The binder covered a patch on a predicted diverged CheY domain-containing protein from Methyloversatilis where a strand, a helix and neighboring loops come together. The patch offered a mixture of hydrocarbon side chains, an aromatic ring, polar groups and exposed backbone. The binder was an 84-residue miniprotein that faced this surface mainly with its third and fourth helices.

Target sequence: MAILVVGGDHPNQFADSAREAGVDRLHHWSGRRAADHHQPLPRDLRGIVLLIDHVNHGMAARVRKLASANGLPVIYAARSRSQVRNALAQLAA

Starting binder sequence: MNFKYGKQLKKIFEKNAPGATKKELKLFQKIFDEEIAKAKAKGKKADPEKTVMKIMARFNAKKVDPRLADQTFDAVLKLVKKIL

Folding the sequences together gives this model.
């Protein structure tokens, strides 16, 4: 299964938490690239973690709209290892 | 206990997230009032969307059902835009 993390600069800091939760693919959208505003959602997502401290409002709104259209949960989290770990665990359960 | 926006939030949850427990609603009302007070106290323009995202992150950090934040987000944002 896959999970998308939106926001933040360096997704590799969450790789251990994703591995521990049993996530096969951890996708990352920084929200700072033009492609992040136009590309489709990755396939087979279980859900989306939205890092509130590192995402602009347009990207957050787009992500919420895409998630709703595809029936995907969005978990809002601060950029901390414990909050992201908890969000990944909730989505993987 | 009195929540400044408690009735408005109760109606939002009744319409958008009827499965929420009374404990979950009270937790949300507490977080909501605190974050609104912080936003008003900053002495600069508070961003309604950012304020709502902070509320939802704090709410989710209490290990509640994450669907509650999703279900209520738009209605809570509409309320916060009126307040700020």
């Amino acid at each position: 299964m896959a999970i998308l993390v939106v926001g933040g600069d360096h997704p590799n800091q969450f790789a251990d938490s994703a591995r521990e939760a049993g996530v096969d693919r951890l996708h990352h959208w920084s929200g700072r690239r033009a492609a992040d505003h136009h590309q489709p959602l990755p396939r087979d997502l279980r859900g989306i973690v939205l890092l509130i401290d590192h995402v602009n409002h347009g990207m957050a709104a787009r992500v919420r709209k895409l998630a709703s259209a595809n029936g995907l949960p969005v978990i809002y989290a601060a950029r901390s290892r414990s909050q992201v770990r908890n969000a990944l665990a909730q989505l993987a359960a | 206990m009195n929540f400044k926006y408690g009735k408005q939030l109760k109606k939002i949850f009744e319409k958008n997230a009827p499965g929420a427990t009374k404990k979950e609603l009270k937790l949300f009302q507490k977080i909501f009032d605190e974050e609104i007070a912080k936003a008003k106290a900053k002495g600069k323009k508070a961003d309604p969307e950012k304020t709502v995202m902070k509320i939802m992150a704090r709410f989710n950090a209490k290990k509640v059902d994450p669907r509650l934040a999703d279900q209520t987000f738009d209605a809570v944002l509409k309320l916060v835009k009126k307040i700020l």

All structures and changes in binding described here came from computation, not from experiment.

In the starting model, binder M53, M56 and A57 lay against target I52, A60, Y76 and A77. Binder N60 and D70 made hydrogen bonds to the backbone of the target strand at Y76 and V74, and binder P66 rested on target I75. Along the target helix, binder D47 and E49 met H57, while binder F73 and D74 met R64. Each candidate carried substitutions in the binder and was compared with the parent, the best design up to that point.

## Candidate 1: F73W

F73W was computed to be unfavorable, and the starting design remained the parent. Binder F73, on the fourth helix, had packed against target R64 and Y76. Tryptophan kept the same partners, and binder D70 gained a hydrogen bond to target Y76, so the contacts did not explain the setback. The larger indole ring may simply have fitted the space less well.

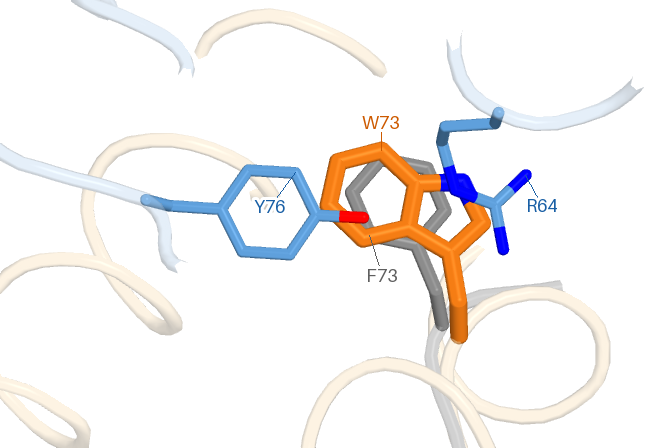
F73W beside target R64 and Y76, with the old side chain in gray, the new one in orange and the target's residues in blue. Only one of the repeated predictions is pictured each time, with dashes for its possible hydrogen bonds; the description keeps to bonds found in a majority of the models.

## Candidate 2: D47T+E49A

D47T+E49A left predicted binding essentially unchanged and was not carried forward. Threonine in the binder loop gave up the hydrogen bond from D47 to target H57, while alanine on the third helix still packed on that histidine, as E49 had. Binder D70 again picked up a hydrogen bond to target Y76. The bond to H57 therefore seemed dispensable in this setting, although other changes could have masked its loss.

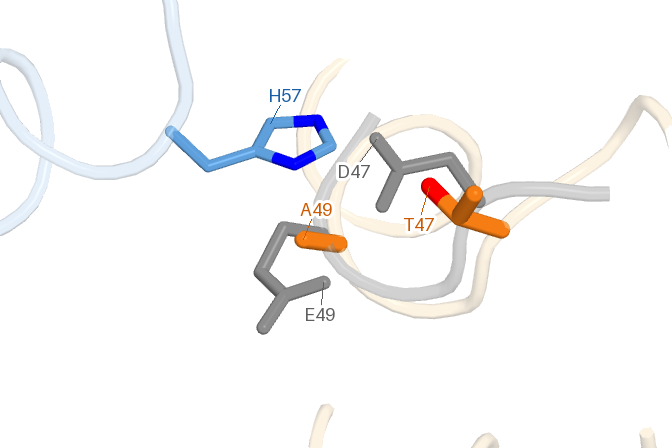
D47T+E49A near target H57.

## Candidate 3: A57G+N60E

The calculation strongly disfavored A57G+N60E, and the pair was discarded. In the parent's third helix, A57 had packed on target I52 and A77, and N60 had bonded to the backbone of target Y76. The candidate could not be placed reliably on the target, so its contacts were unknown. Glycine removes a packing methyl group and tends to weaken helices, while glutamate cannot donate a hydrogen bond as an amide can. Either could have been responsible.

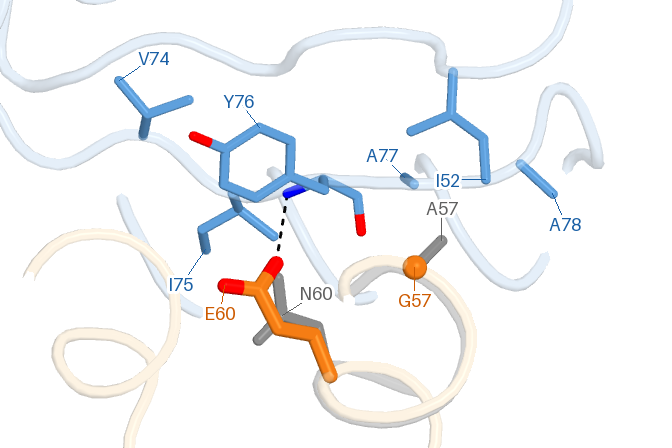
A57G+N60E with target I52 and the stretch from V74 to A78.

## Candidate 4: M53Q+D74G

M53Q+D74G was computed to be highly unfavorable and was set aside. Binder M53 had lain on target I52 and A60, and binder D74 had formed a salt bridge with target R64. No dependable model of the new complex emerged. A polar amide on a nonpolar patch was one plausible cost, and a glycine that removed a charge pair from the fourth helix was another.

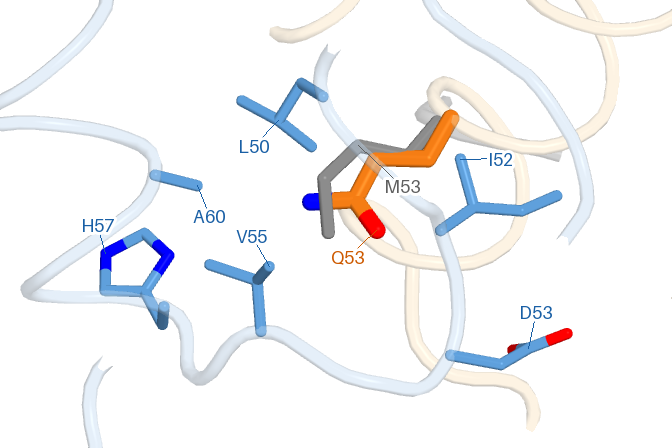
M53Q among target L50, I52, V55, H57 and A60.

## Candidate 5: N60Q

N60Q was favored by the calculation and became the parent. Asparagine on the binder's third helix had bonded to the backbone of target Y76. Glutamine, longer by a methylene group, kept that bond, reached the backbone of target V74 as well, and packed on target I75. Binder A57 lost its packing on target I52 and A77, but the exchange was evidently worthwhile.

A strand edge exposes both carbonyl and NH groups, and an amide can complement them by donating and accepting hydrogen bonds. The extra reach probably let glutamine make fuller use of this edge.

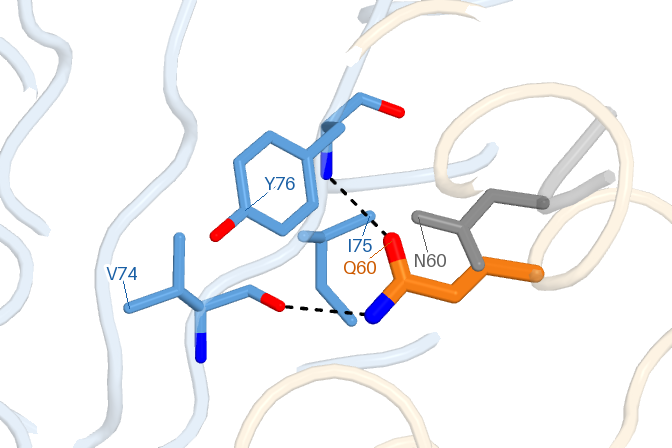
N60Q against target V74, I75 and Y76.

## Candidate 6: Q60Y+A69F

Q60Y+A69F was computed to be unfavorable, so the parent kept Q60 and A69. Tyrosine packed on target I75 and Y76 but made none of glutamine's backbone hydrogen bonds. On the binder's fourth helix, A69 had only grazed target Y76, and phenylalanine there found no lasting partner. Binder A57 regained target I52 and A77, while binder R67 came near the like charge of target R46. The lost hydrogen bonds were a likely cost, though the second substitution and the repulsion may also have mattered.

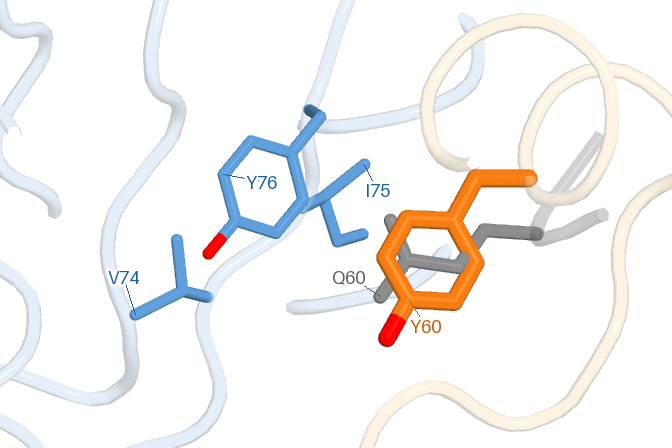
Q60Y against target V74, I75 and Y76.

## Candidate 7: K50E+Q60E

K50E+Q60E was heavily disfavored by the calculation and went no further. Binder K50, on the third helix, had only brushed target I52 and D53, whereas binder Q60 had been bonded to the target strand. The binding arrangement of the candidate was too uncertain to interpret. Glutamate at binder position 50 may have repelled target D53, and at position 60 it would have faced backbone carbonyls with no hydrogen to offer. This echoed candidate 3, although neither tested glutamate at position 60 alone.

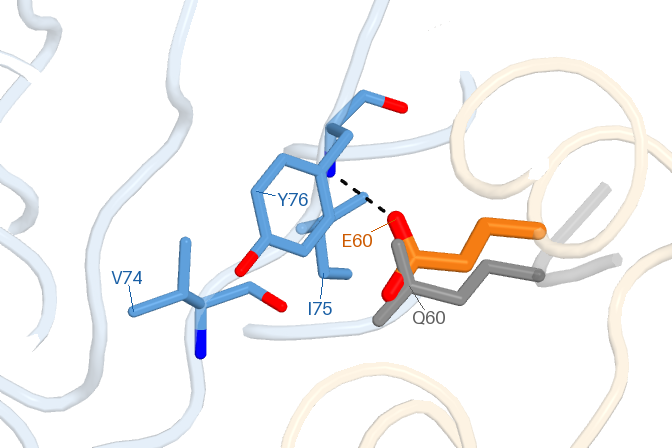
Q60E beside target V74, I75 and Y76.

## Candidate 8: M56I+A57L

For M56I+A57L the computed effect was strongly unfavorable, and the parent stood. Binder M56 and A57, neighbors on the third helix, had both packed on target Y76. The substitutions preserved nonpolar character, yet no trustworthy bound structure resulted. Shape may have been the difficulty, since isoleucine branches close to the backbone where methionine is slender, and leucine needs much more room than alanine.

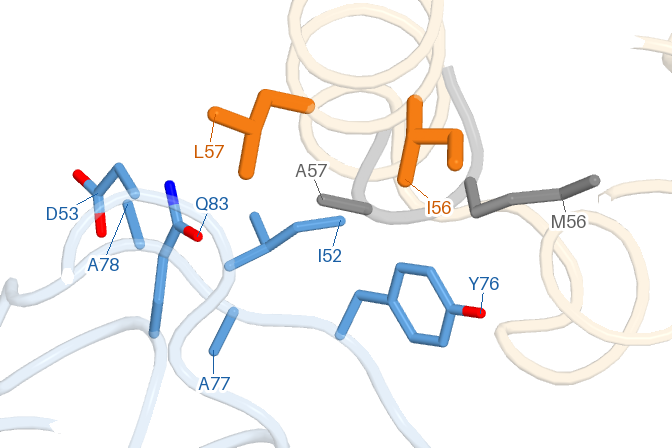
M56I+A57L near target I52, Y76, A77 and A78.

## Candidate 9: M1H+D70N

M1H+D70N was computed to be favorable, and both substitutions passed into the new parent. Binder position 1 made no persistent target contact as either residue. On the fourth helix, D70 had by now only skimmed target L72, P73, V74 and Y76, whereas asparagine packed on target V74 and bonded to its backbone. The salt bridge from binder D74 to target R64 disappeared.

D70N was the more likely source of the gain, though it was not tested alone. As at binder position 60, a neutral amide could plausibly serve the target backbone better than a carboxylate, which is also costly to strip of water.

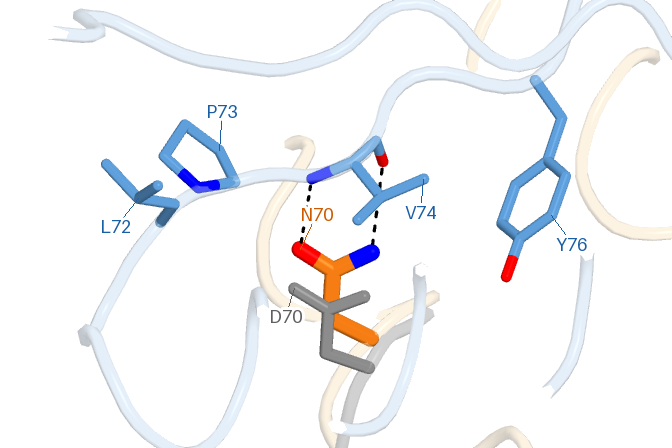
D70N beside target L72, P73, V74 and Y76.

## Candidate 10: M53L+A57K

The calculation disfavored M53L+A57K by a wide margin, and neither substitution was retained. Binder M53 had packed on target I52, V55 and Y76, and leucine no longer reached V55. Lysine at binder position 57 lay on target I52 in place of alanine's contact with Y76. Binder A69 gained packing on target Y76, but the hydrogen bonds from binder D47 to target H57 and from binder N70 to the target V74 backbone were lost. These distant losses suggested that the binder sat differently, perhaps because a long, charged residue had replaced a small one.

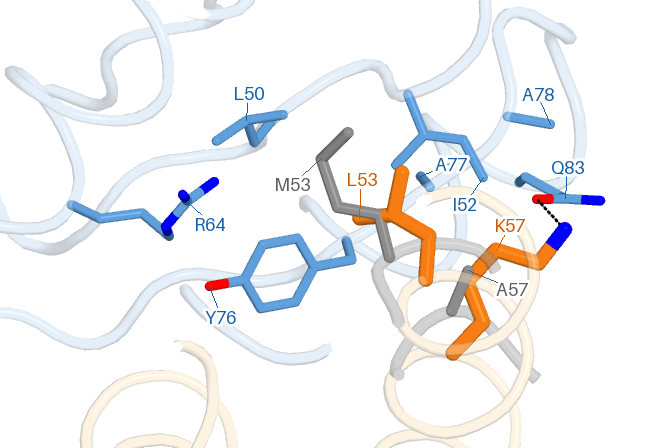
M53L+A57K near target L50, I52, R64, Y76 and A77.

## Candidate 11: K50L+R67F

K50L+R67F was favored by the calculation and became the parent. Leucine packed on target I52, which binder K50 had scarcely reached. Binder R67, on the fourth helix, had lacked a stable partner, but phenylalanine lay across the target loop at G71, L72 and P73. Binder P66 shifted from target I75 to P73, and binder N70 traded its packing on target V74 for a hydrogen bond to the L72 backbone.

Each substitution turned a little-used charged residue into a nonpolar contact at the rim of the interface. Burying more nonpolar surface probably helped, but the share belonging to each was unresolved.

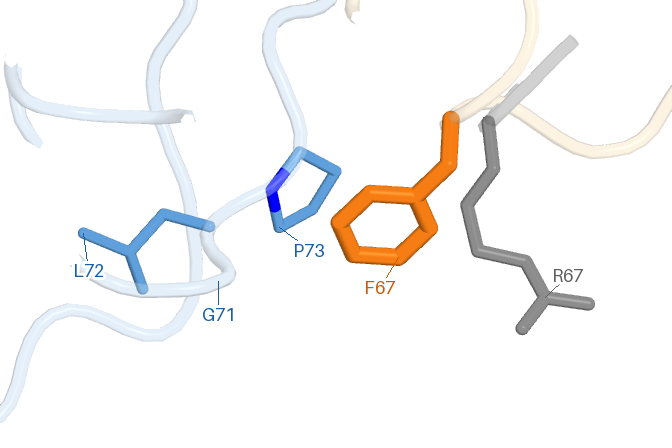
R67F against target G71, L72 and P73.

## Candidate 12: Q60W+F67V

Q60W+F67V was computed to be very unfavorable and was dropped. Tryptophan packed on target I75, Q83, N86 and A87 and bonded to target Q90, but abandoned glutamine's hydrogen bonds to the strand. Valine lost phenylalanine's hold on the target loop. Binder L50 also left target I52, and binder P66 slid from target P73 back to I75. The new contacts of the large ring apparently could not repay these combined losses.

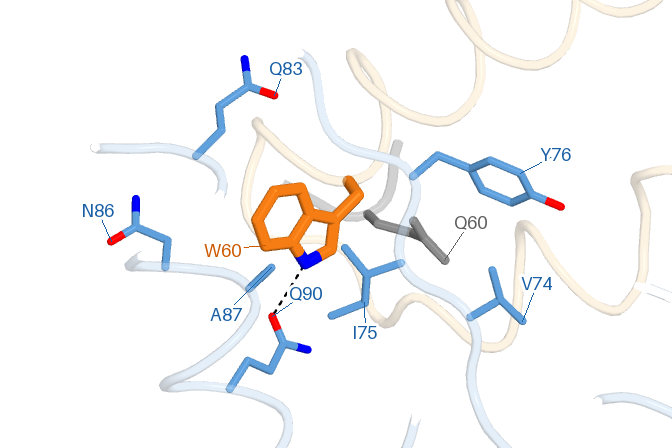
Q60W with target V74, I75, Y76, Q83, N86, A87 and Q90.

## Candidate 13: E49Q+F67G

The calculation disfavored E49Q+F67G, leaving the parent in place. In this parent, binder E49 packed on target H57 and formed a salt bridge with target R64. Glutamine kept the packing and bonded to the H57 backbone, but could not form the charge pair. Glycine at binder position 67 made no sustained contact, binder P66 returned from target P73 to I75, and binder N70 lost its bonds to the target L72 and V74 backbone. The phenyl ring may thus have helped hold its neighbors in position.

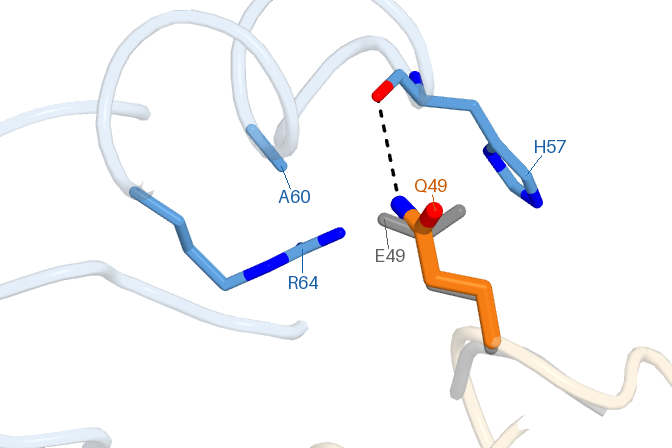
E49Q near target H57, A60 and R64.

## Candidate 14: E49Q+F73L

E49Q+F73L was computed to be unfavorable and was not adopted. Glutamine again exchanged the salt bridge with target R64 for a bond to the target H57 backbone. Leucine at binder position 73 still packed on target R64 and Y76, but lacked the flat aromatic face that can lie against an arginine or a tyrosine. Either the missing charge or the missing ring could have accounted for the result.

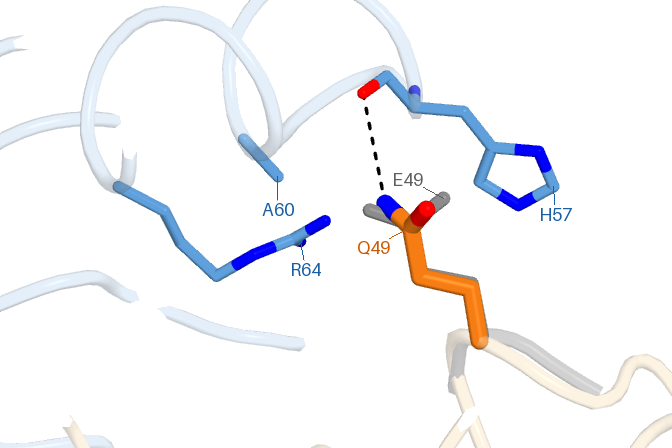
E49Q with target H57, A60 and R64.

## Candidate 15: M53E

M53E was disfavored by the calculation, and methionine stayed. Glutamate kept packing on target I52 and Y76, lost target V55, and gained a salt bridge with target R64. Binder N70 left the backbone of target L72 and V74 and engaged R64 instead. Because this substitution was made alone, it showed that a new salt bridge need not improve predicted binding. Placing a charge on a nonpolar patch and disturbing the backbone bonds probably cost more than the pair returned.

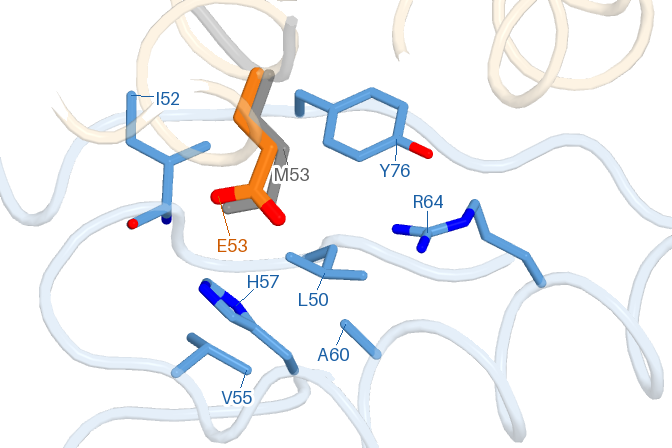
M53E among target I52, V55, A60, R64 and Y76.

## Candidate 16: E49V+F73L

The computed effect of E49V+F73L was unfavorable, and the parent was retained. Valine packed on target H57 without glutamate's salt bridge, and leucine again kept phenylalanine's partners, target R64 and Y76. Binder D74 recovered its salt bridge with target R64, the backbone of binder V64 bonded to target Q90, and binder P66 touched target I75. However, binder L50 lost target I52, and binder N70 lost the target L72 backbone. As in candidate 14, the effects of positions 49 and 73 could not be separated.

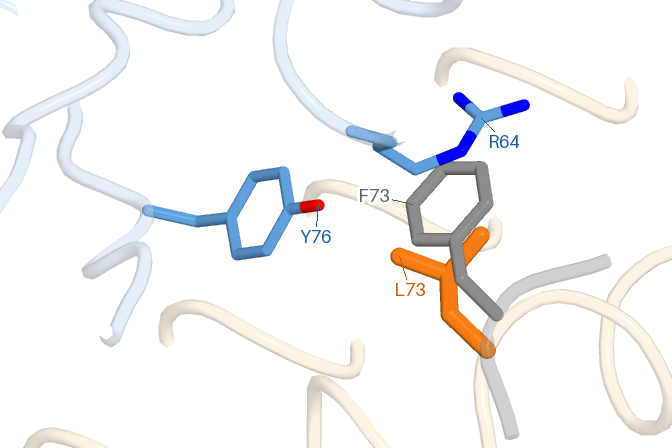
F73L beside target R64 and Y76.

## The resulting design

The best design overall was candidate 11, which carried M1H+K50L+N60Q+R67F+D70N. It was computed to be far more favorable than the starting design, and its interface was modelled with confidence.

Final binder sequence: HNFKYGKQLKKIFEKNAPGATKKELKLFQKIFDEEIAKAKAKGKKADPELTVMKIMARFQAKKVDPFLANQTFDAVLKLVKKIL

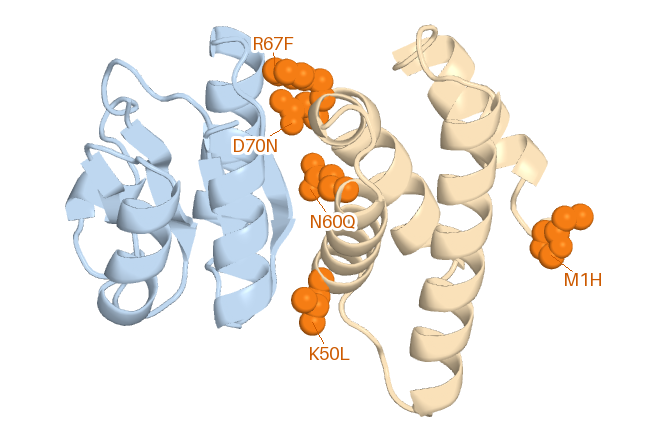
The final complex, with the target in pale blue, the binder in pale orange and the side chains that differ from the start as orange spheres.

## What the target asked of a binder

The predictions favored neutral amides facing the exposed target backbone from L72 to Y76. Glutamine at binder position 60 had the clearest support, and asparagine at position 70 appeared to play a similar part. Candidates with glutamate or a large aromatic residue at position 60 all fared worse, though each carried a second substitution.

Around these hydrogen bonds, the predictions favored closely fitted nonpolar side chains. Binder L50 and M53 covered target I52, and binder M53, M56, A57 and F73 gathered around target Y76. Phenylalanine at binder position 67, with P66 beside it, covered the target loop at P73. The preferred designs kept flexible methionines at positions 53 and 56, a small alanine at 57, and phenylalanine rather than tryptophan or leucine at 73. At the edge, binder E49 paired with target R64 and was worth keeping in the final setting, although it and D47 had earlier been replaced together with little effect.

The changes to avoid, on these predictions, were a charge at binder position 53, bulk or glycine at 57, a small residue at 67, and new contacts gained at the expense of the hydrogen bonds to the target strand.